Mutating an antibody against a Pseudomonas DUF892 protein

A methionine on one helix of the target, the DUF892 domain-containing protein from Pseudomonas, lies where both chains of this antibody Fv meet it. Around it is a partly nonpolar helical surface, bordered by charged side chains.

Target sequence: MGTTEHEKQADAHREVMERLCREYGEALKTYDMAKAARDSALAAQLELVVAEKSNVMQAYMERNLKGTDAALH

Starting Fv: VH: QVQLVQSGPEVKKPGASVKVSCKASGYSLDFRAVSWVRQAPGQGLEWLGWIDYRTGNTNYAQKFQGRVTMTTDTSTSTASMELRSLRSDDTAVYYCARDFFFYMNPGGSSIHIWFDPWGQGTLVTVSS VL: DIQMTQSPVSLSASVGDRVTITCRASQSIYNDLNWYQQKPGRAPKLLIYYASQLGTGGPSRFSGRGSETEFSLTISSLQPEDFATYYCQQSYSGPLTFGQGTKLEIK

The two are predicted to dock like this:
């Protein structure tokens, strides 16, 4: 009961972080392809997408990992 | 399913160099960093540095500046660490680890979260 | 560089005991602290991340707490398989540094 549910919750946070990191990585890959194709306008656009994906990861960490201890709020 | 498999043990003489490899299986390292950590017999963990697998950018601990070179080979999903001018106190188990990291913003600082998974370790023995 | 100091260096305890290991940072690292477990002859394994989040496959008897400069790892009821060395590691600022380790021996 407790061990399985606790492990599922810990896995849930890591699963989200791994997914967000994959999305960040895919944005980087697309950015690299635009640079290789010498498409400067698309590359500039995709750099903003990469920054957005990084910001999403940072926001998740701040909301869910760094502030999960009720005693710290 | 995700594993980091390291090259086999090495025996070297003082003054020689050693290259330890670390190959990912079960996932790509294209979006990750690899950190290198060593452990002398009976001692704790010592971080040597990390390499951004995608860009080849490196950051070495000051103690190893000038003696260590880290590289990647994207065609084989492999990271490597070379330590030069070996001394007997370089005898240790050398580990690679997936360094879960990303950049805060374009051109910004790296954010490192955890080391997981780790390779099985490579014993490097330096003796005369 | 941020120094991480663990206490105690070693301890012995009995199966079923509650055990606490501490880790102190030389400056604030907020909650950017990980705990690793290393059994003899094996690679370290991620146990706790962000001071309190139990890593994949970690048993629920392990818990972490703390922030800023003072952190602890607690085992609520010690089991024979918990014989290991435990390392804290800060992930706030390079160079990424480890505590010197705490060797836990089961009586």
């Amino acid at each position: 009961m407790g061990t399985t549910e606790h492990e599922k919750q810990a896995d849930a946070h890591r699963e989200v972080m791994e997914r967000l990191c994959r999305e960040y990585g895919e944005a980087l890959k697309t950015y690299d392809m635009a640079k290789a194709a010498r498409d400067s306008a698309l590359a500039a656009q995709l750099e903003l997408v990469v920054a957005e994906k990084s910001n999403v990861m940072q926001a998740y960490m701040e909301r869910n990992l760094k502030g999960t201890d009720a005693a710290l709020h | 399913q995700v594993q980091l498999v390291q090259s086999g043990p090495e025996v070297k003489k003082p003054g020689a160099s050693v290259k330890v490899s670390c190959k990912a299986s079960g996932y790509s390292l294209d979006f990750r960093a690899v950190s290198w950590v060593r452990q002398a017999p009976g001692q704790g963990l010592e971080w040597l540095g990390w390499i951004d697998y995608r860009t080849g950018n490196t950051n070495y601990a000051q103690k190893f500046q000038g003696r260590v070179t880290m590289t990647t080979d994207t065609s084989t999903s492999t990271a490597s660490m070379e330590l030069r001018s070996l001394r007997s106190d370089d005898t240790a188990v050398y580990y690679c680890a997936r360094d879960f990291f990303f950049y805060m913003n374009p051109g910004g600082s790296s954010i490192h979260i955890w080391f997981d998974p780790w390779g099985q370790g490579t014993l490097v023995t330096v003796s005369s | 560089d941020i120094q991480m100091t663990q206490s105690p260096v070693s301890l012995s305890a009995s199966v079923g005991d509650r055990v606490t290991i501490t880790c102190r940072a030389s400056q604030s690292i907020y909650n950017d602290l990980n705990w690793y477990q290393q059994k003899p002859g094996r690679a370290p394994k991620l146990l706790i991340y962000y001071a309190s989040q139990l890593g994949t496959g970690g048993p629920s008897r392990f818990s972490g707490r703390g922030s800023e400069t003072e952190f602890s790892l607690t085992i609520s009821s010690l089991q024979p398989e918990d014989f290991a060395t435990y390392y804290c590691q800060q992930s706030y600022s390079g160079p990424l540094t480890f505590g010197q380790g705490t060797k836990l021996e089961i009586k």

All structures and outcomes here are computed, so stronger and weaker describe predicted interfaces, never measured affinities. Residues are numbered sequentially along each chain.

At the start, CDR-H3 lies across the helices, with VH F102, VH I113 and, from CDR-L2, VL Y50 gathered around that methionine, target M61. Each trial mutates the reference, meaning the best design so far, and is compared with it.

Trial 1. VH Y103->P + VH I111->F comes out far behind in the prediction. In the reference, the VH Y103 backbone hydrogen-bonds to target Y24 and S54, and VH I111 rests against target Q58. The variant cannot be placed reliably. Proline lacks an amide hydrogen and restricts the backbone, so it may disrupt CDR-H3, though the bulkier phenylalanine could also contribute.

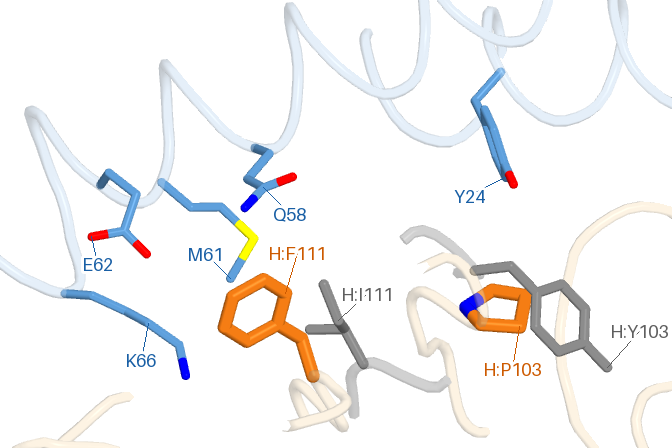
VH Y103->P + VH I111->F, with old side chains gray, new ones orange, and target residues including Y24, Q58 and M61 blue. Only one of the repeated predictions is pictured each time, with dashes for its possible hydrogen bonds; the description keeps to bonds found in a majority of the models.

Trial 2. With VH F102->K + VH I113->V, predicted binding is much weaker. The VH F102 ring normally sits among target Y24, S54, M57, Q58 and M61, with VH I113 also touching M61. No convincing complex emerges, plausibly because a charge enters a largely nonpolar site while its neighbour shrinks.

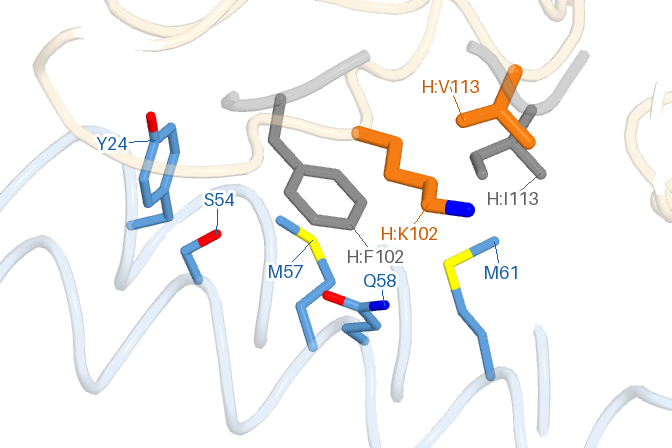
VH F102->K + VH I113->V beside target Y24, M57 and M61.

Trial 3. VH R32->W + VH F100->R is far less likely to bind, by the model. Tryptophan cannot reproduce the salt bridge from VH R32 to target E18, and arginine replaces a ring lying on target M17, E18 and C21. Either loss could matter, and there is no trustworthy pose to inspect.

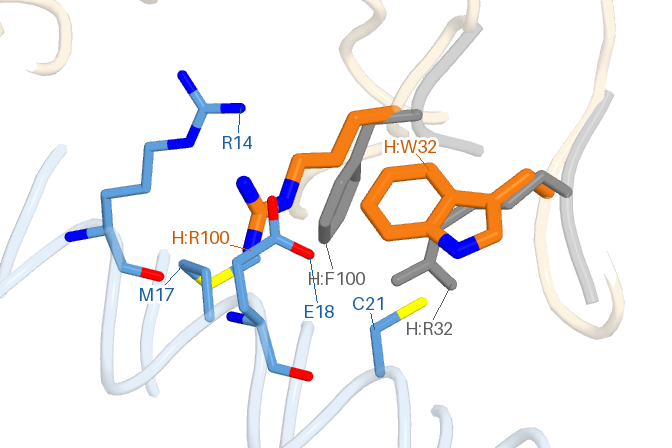
VH R32->W + VH F100->R, laid onto the reference pose, near target R14, M17, E18 and C21.

Trial 4. After VH I111->S + VL Q53->R, the modelled interaction gets much weaker. Serine gives up the isoleucine's contact with target Q58. The arginine keeps the packing against target L65 and hydrogen-bonds to the backbone of N64 and L65. The lost CDR-H3 packing may outweigh these bonds, but the pair leaves that open.

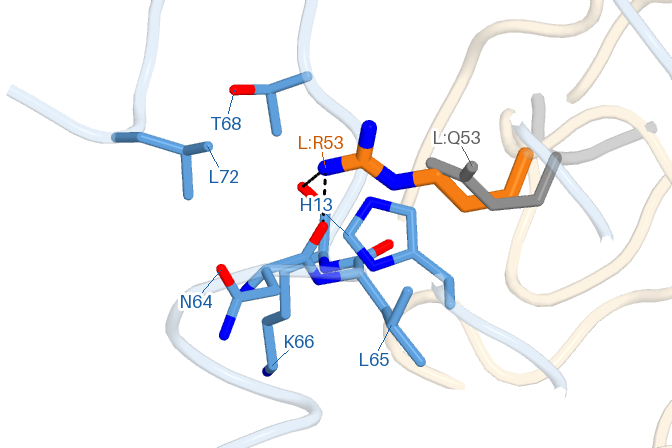
VL Q53->R with target N64, L65 and K66.

Trial 5. VH Y103->S + VH M104->L is predicted to weaken binding greatly. Both original residues engage through their backbone, VH Y103 with target Y24 and S54, and VH M104 with target S54 and Q58. Serine and leucine could in principle do the same, so the contacts do not explain why the variant finds no dependable placement.

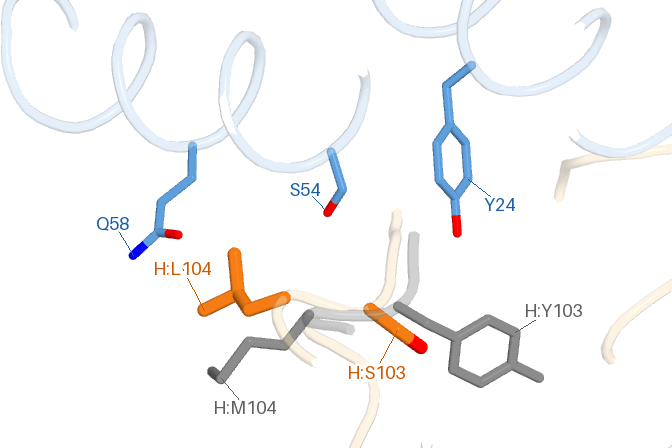
VH Y103->S + VH M104->L near target Y24, S54 and Q58.

Trial 6. VH M104->E + VL Q53->T falls far behind in the prediction. The pose shifts, VH 104 loses its backbone bonds to target S54 and Q58, and VL 53 leaves target L65. Neither replacement holds a lasting contact. Perhaps the new charge unsettles CDR-H3, or threonine is too short to reach.

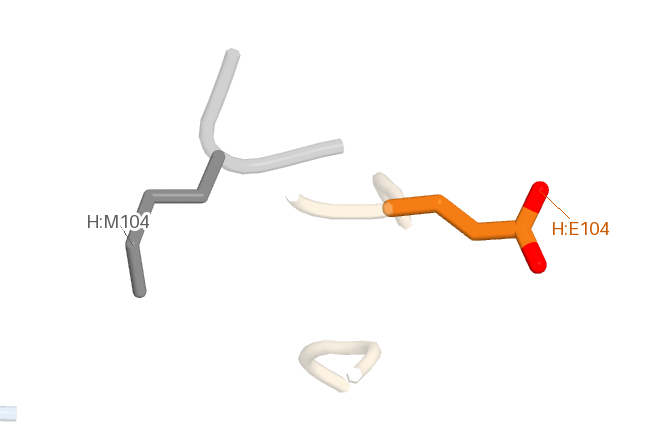
VH M104->E, with the old binder laid onto the new pose and no target residue close enough to draw.

Trial 7. For VH F102->Y + VH P106->V, predicted binding is weaker. Tyrosine keeps most of the ring's packing and hydrogen-bonds to target Q58, while valine touches target Y31, E47 and V50 instead of E47 and A51. Meanwhile, target Q58 loses both VH I111 and its bond to the VH M104 backbone. The new hydrogen bond may therefore come at the expense of a better arrangement.

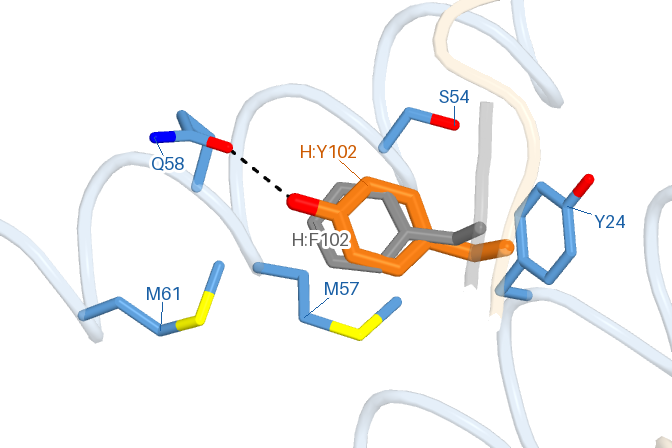
VH F102->Y among target Y24, S54, M57, Q58 and M61.

Trial 8. VH F100->L + VL S52->N makes the modelled interaction much weaker. Where phenylalanine spans target M17, E18 and C21, leucine reaches only C21. The asparagine, at a previously idle position, just grazes target L65, K66 and G67. This suggests that VH 100 needs the breadth of a ring as well as hydrophobicity.

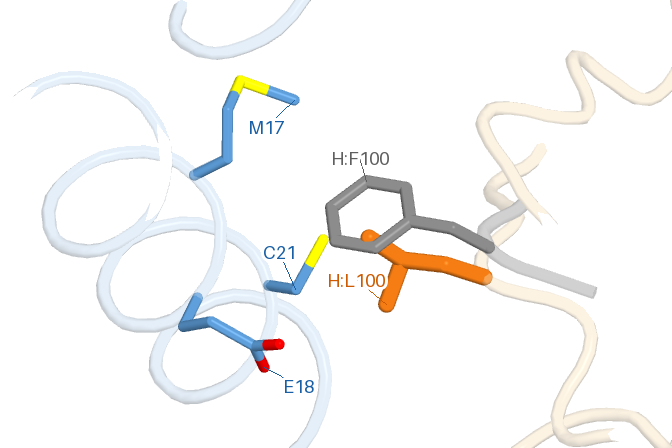
VH F100->L against target M17, E18 and C21.

Trial 9. VH F102->M + VH P106->N is much less likely to bind, by the model. A flexible chain replaces the ring beside target Y24 and M61, and a polar residue replaces the proline on target E47 and A51. The docking becomes uncertain, possibly through loss of both shape fit and loop rigidity.

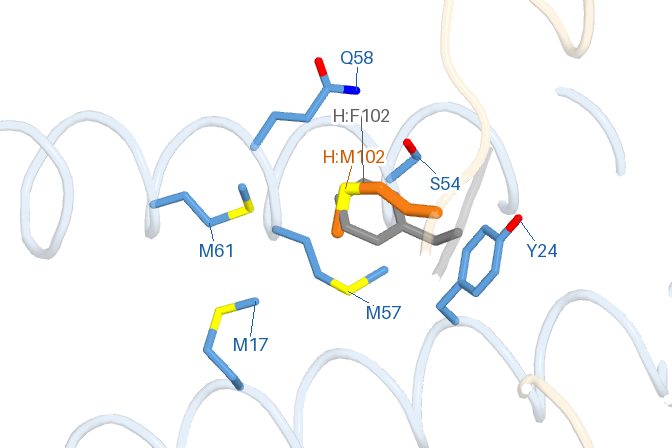
VH F102->M, laid onto the reference pose, near target Y24, M57 and M61.

Trial 10. VL D32->S + VL Y50->L is predicted to weaken binding. The salt bridge from VL D32 to target K66 disappears, along with the tyrosine's packing on target M61, L65 and K66. The antibody sits differently, with serine brushing target Y24 and leucine against target Q58. The original pair probably helps orient VL.

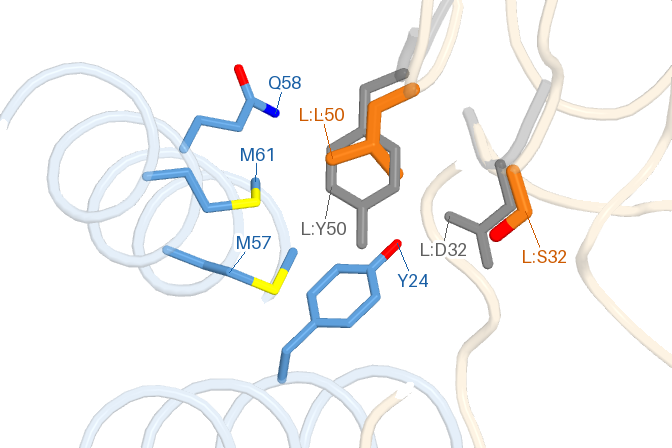
VL D32->S + VL Y50->L, with the old binder laid onto the new pose, near target Y24, Q58 and M61.

Trial 11. With VH R54->K + VH I113->L, the design comes out far behind in the prediction. VH R54, in CDR-H2, lies on target L28 and forms a salt bridge with target D32, while VH I113 touches target M61. Charge and hydrophobicity are preserved, yet no reliable pose results, so exact shape seems to matter at one or both positions.

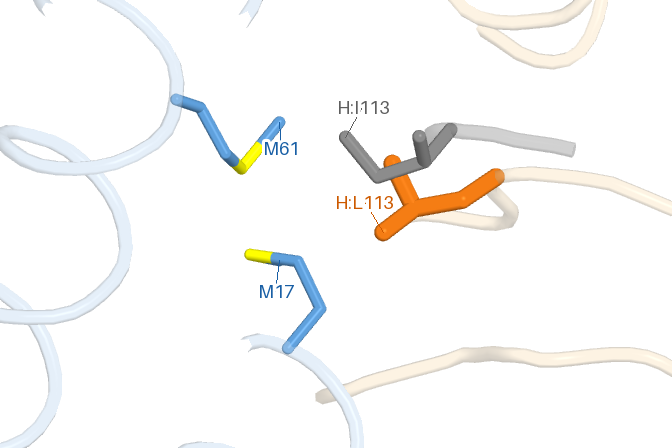
VH I113->L beside target M17 and M61.

Trial 12. VH R32->M + VH M104->A comes out ahead in the prediction and replaces the starting design as the reference. In CDR-H1, methionine trades the salt bridge with target E18 for packing on target C21, though VH R98 still pairs with E18. Alanine retains the backbone bonds to target S54 and Q58, suggesting that a long side chain is unnecessary there. Either mutation could supply the gain, and both carry forward.

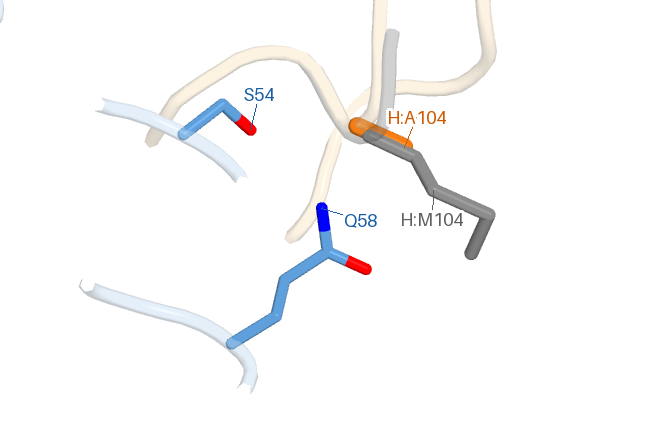
VH M104->A with target S54 and Q58.

Trial 13. VH D116->Q + VL G55->Y leaves predicted binding about the same, and the reference stands. Glutamine loses the salt bridge to target R14, while tyrosine, replacing a glycine that only skims target D11, settles against that same arginine. New packing may roughly offset the lost charge pair.

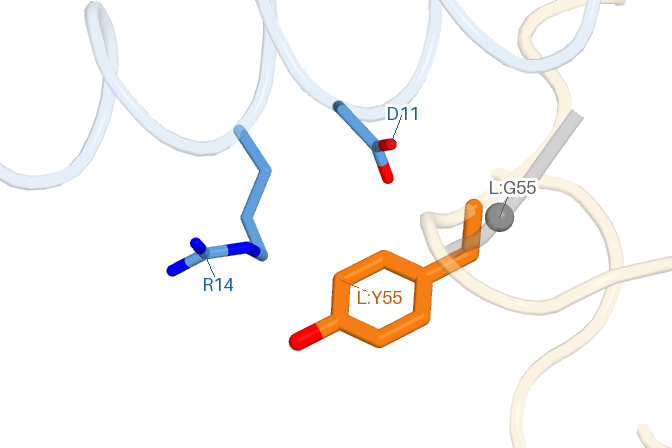
VL G55->Y near target D11 and R14.

Trial 14. With VL Y49->W + VL Y50->R, the modelled interaction gets stronger, and both mutations enter the reference. At framework position 49, tryptophan gives up the tyrosine's hydrogen bonds to target D11 and the R14 backbone, and lies against target H13, R14 and L65. Arginine at VL 50 keeps target M61 but loses L65 and K66. The broad indole bridging the helices is a plausible source of the gain, although it is never tested alone.

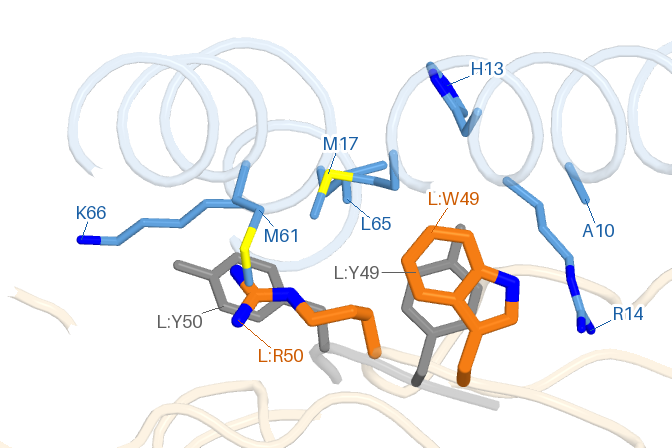
VL Y49->W + VL Y50->R with target H13, R14, M61 and L65.

Trial 15. VH F101->P + VL R50->D makes predicted binding much weaker. VH F101 has no persistent target contact, but proline there could distort the loop between VH F100 and F102. Aspartate is also shorter than the arginine that reaches target M61, and opposite in charge. Without a credible pose, both explanations remain tentative.

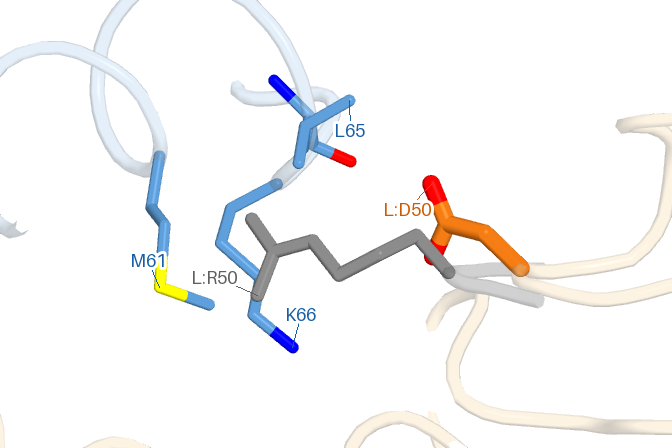
VL R50->D near target M61, L65 and K66.

Trial 16. VH Y103->K + VL S52->Y is less likely to bind, by the model. Lysine preserves the backbone bonds to target Y24 and S54, and the new tyrosine rests on target K66 and G67, where serine hardly reaches target D69. These contacts do not account for the decline.

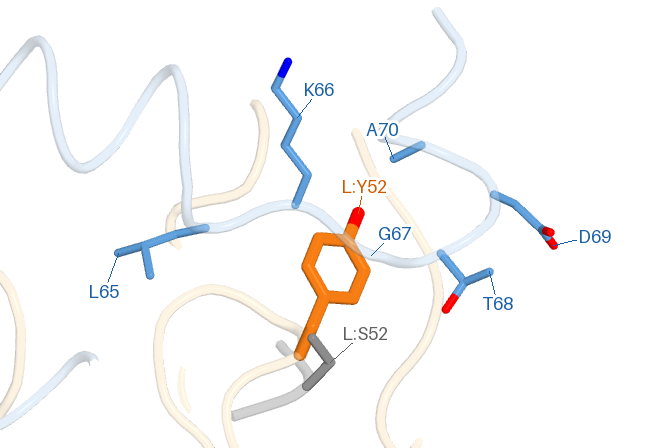
VL S52->Y beside target K66, G67 and D69.

The best design overall comes from trial 14. It carries VH R32->M + VH M104->A + VL Y49->W + VL Y50->R, has a confidently modelled interface, and is predicted to bind more strongly than the start.

Final Fv: VH: QVQLVQSGPEVKKPGASVKVSCKASGYSLDFMAVSWVRQAPGQGLEWLGWIDYRTGNTNYAQKFQGRVTMTTDTSTSTASMELRSLRSDDTAVYYCARDFFFYANPGGSSIHIWFDPWGQGTLVTVSS VL: DIQMTQSPVSLSASVGDRVTITCRASQSIYNDLNWYQQKPGRAPKLLIWRASQLGTGGPSRFSGRGSETEFSLTISSLQPEDFATYYCQQSYSGPLTFGQGTKLEIK

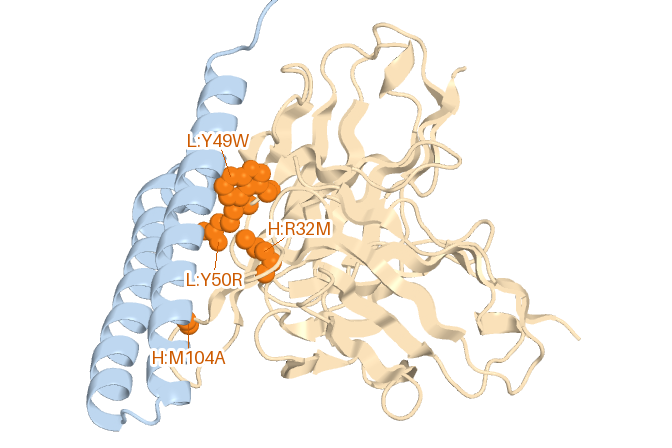
The final complex, with the target pale blue, the binder pale orange, and side chains that differ from the start as orange spheres.

Against this target, the predictions favor a CDR-H3 with phenylalanine at VH 100, over target M17 and C21, and at VH 102, among target Y24, M57 and M61. Isoleucines at VH 111 and 113 and proline at VH 106 complete the packing. VH 103 and 104 bond through their backbone, with tyrosine and alanine the favored pair. Around this core, the best model keeps salt bridges from VH R54, R98 and D116 to target D32, E18 and R14, respectively. It also accepts methionine at VH 32 and combines a large aromatic at VL 49 with arginine at VL 50.

Since mutations come in pairs, individual preferences are inferences. The predictions disfavor shrinking the central phenylalanines or making them polar, adding proline to CDR-H3, and placing acids at VH 104 or VL 50. Extra contacts at the rim do not rescue designs that lose central packing.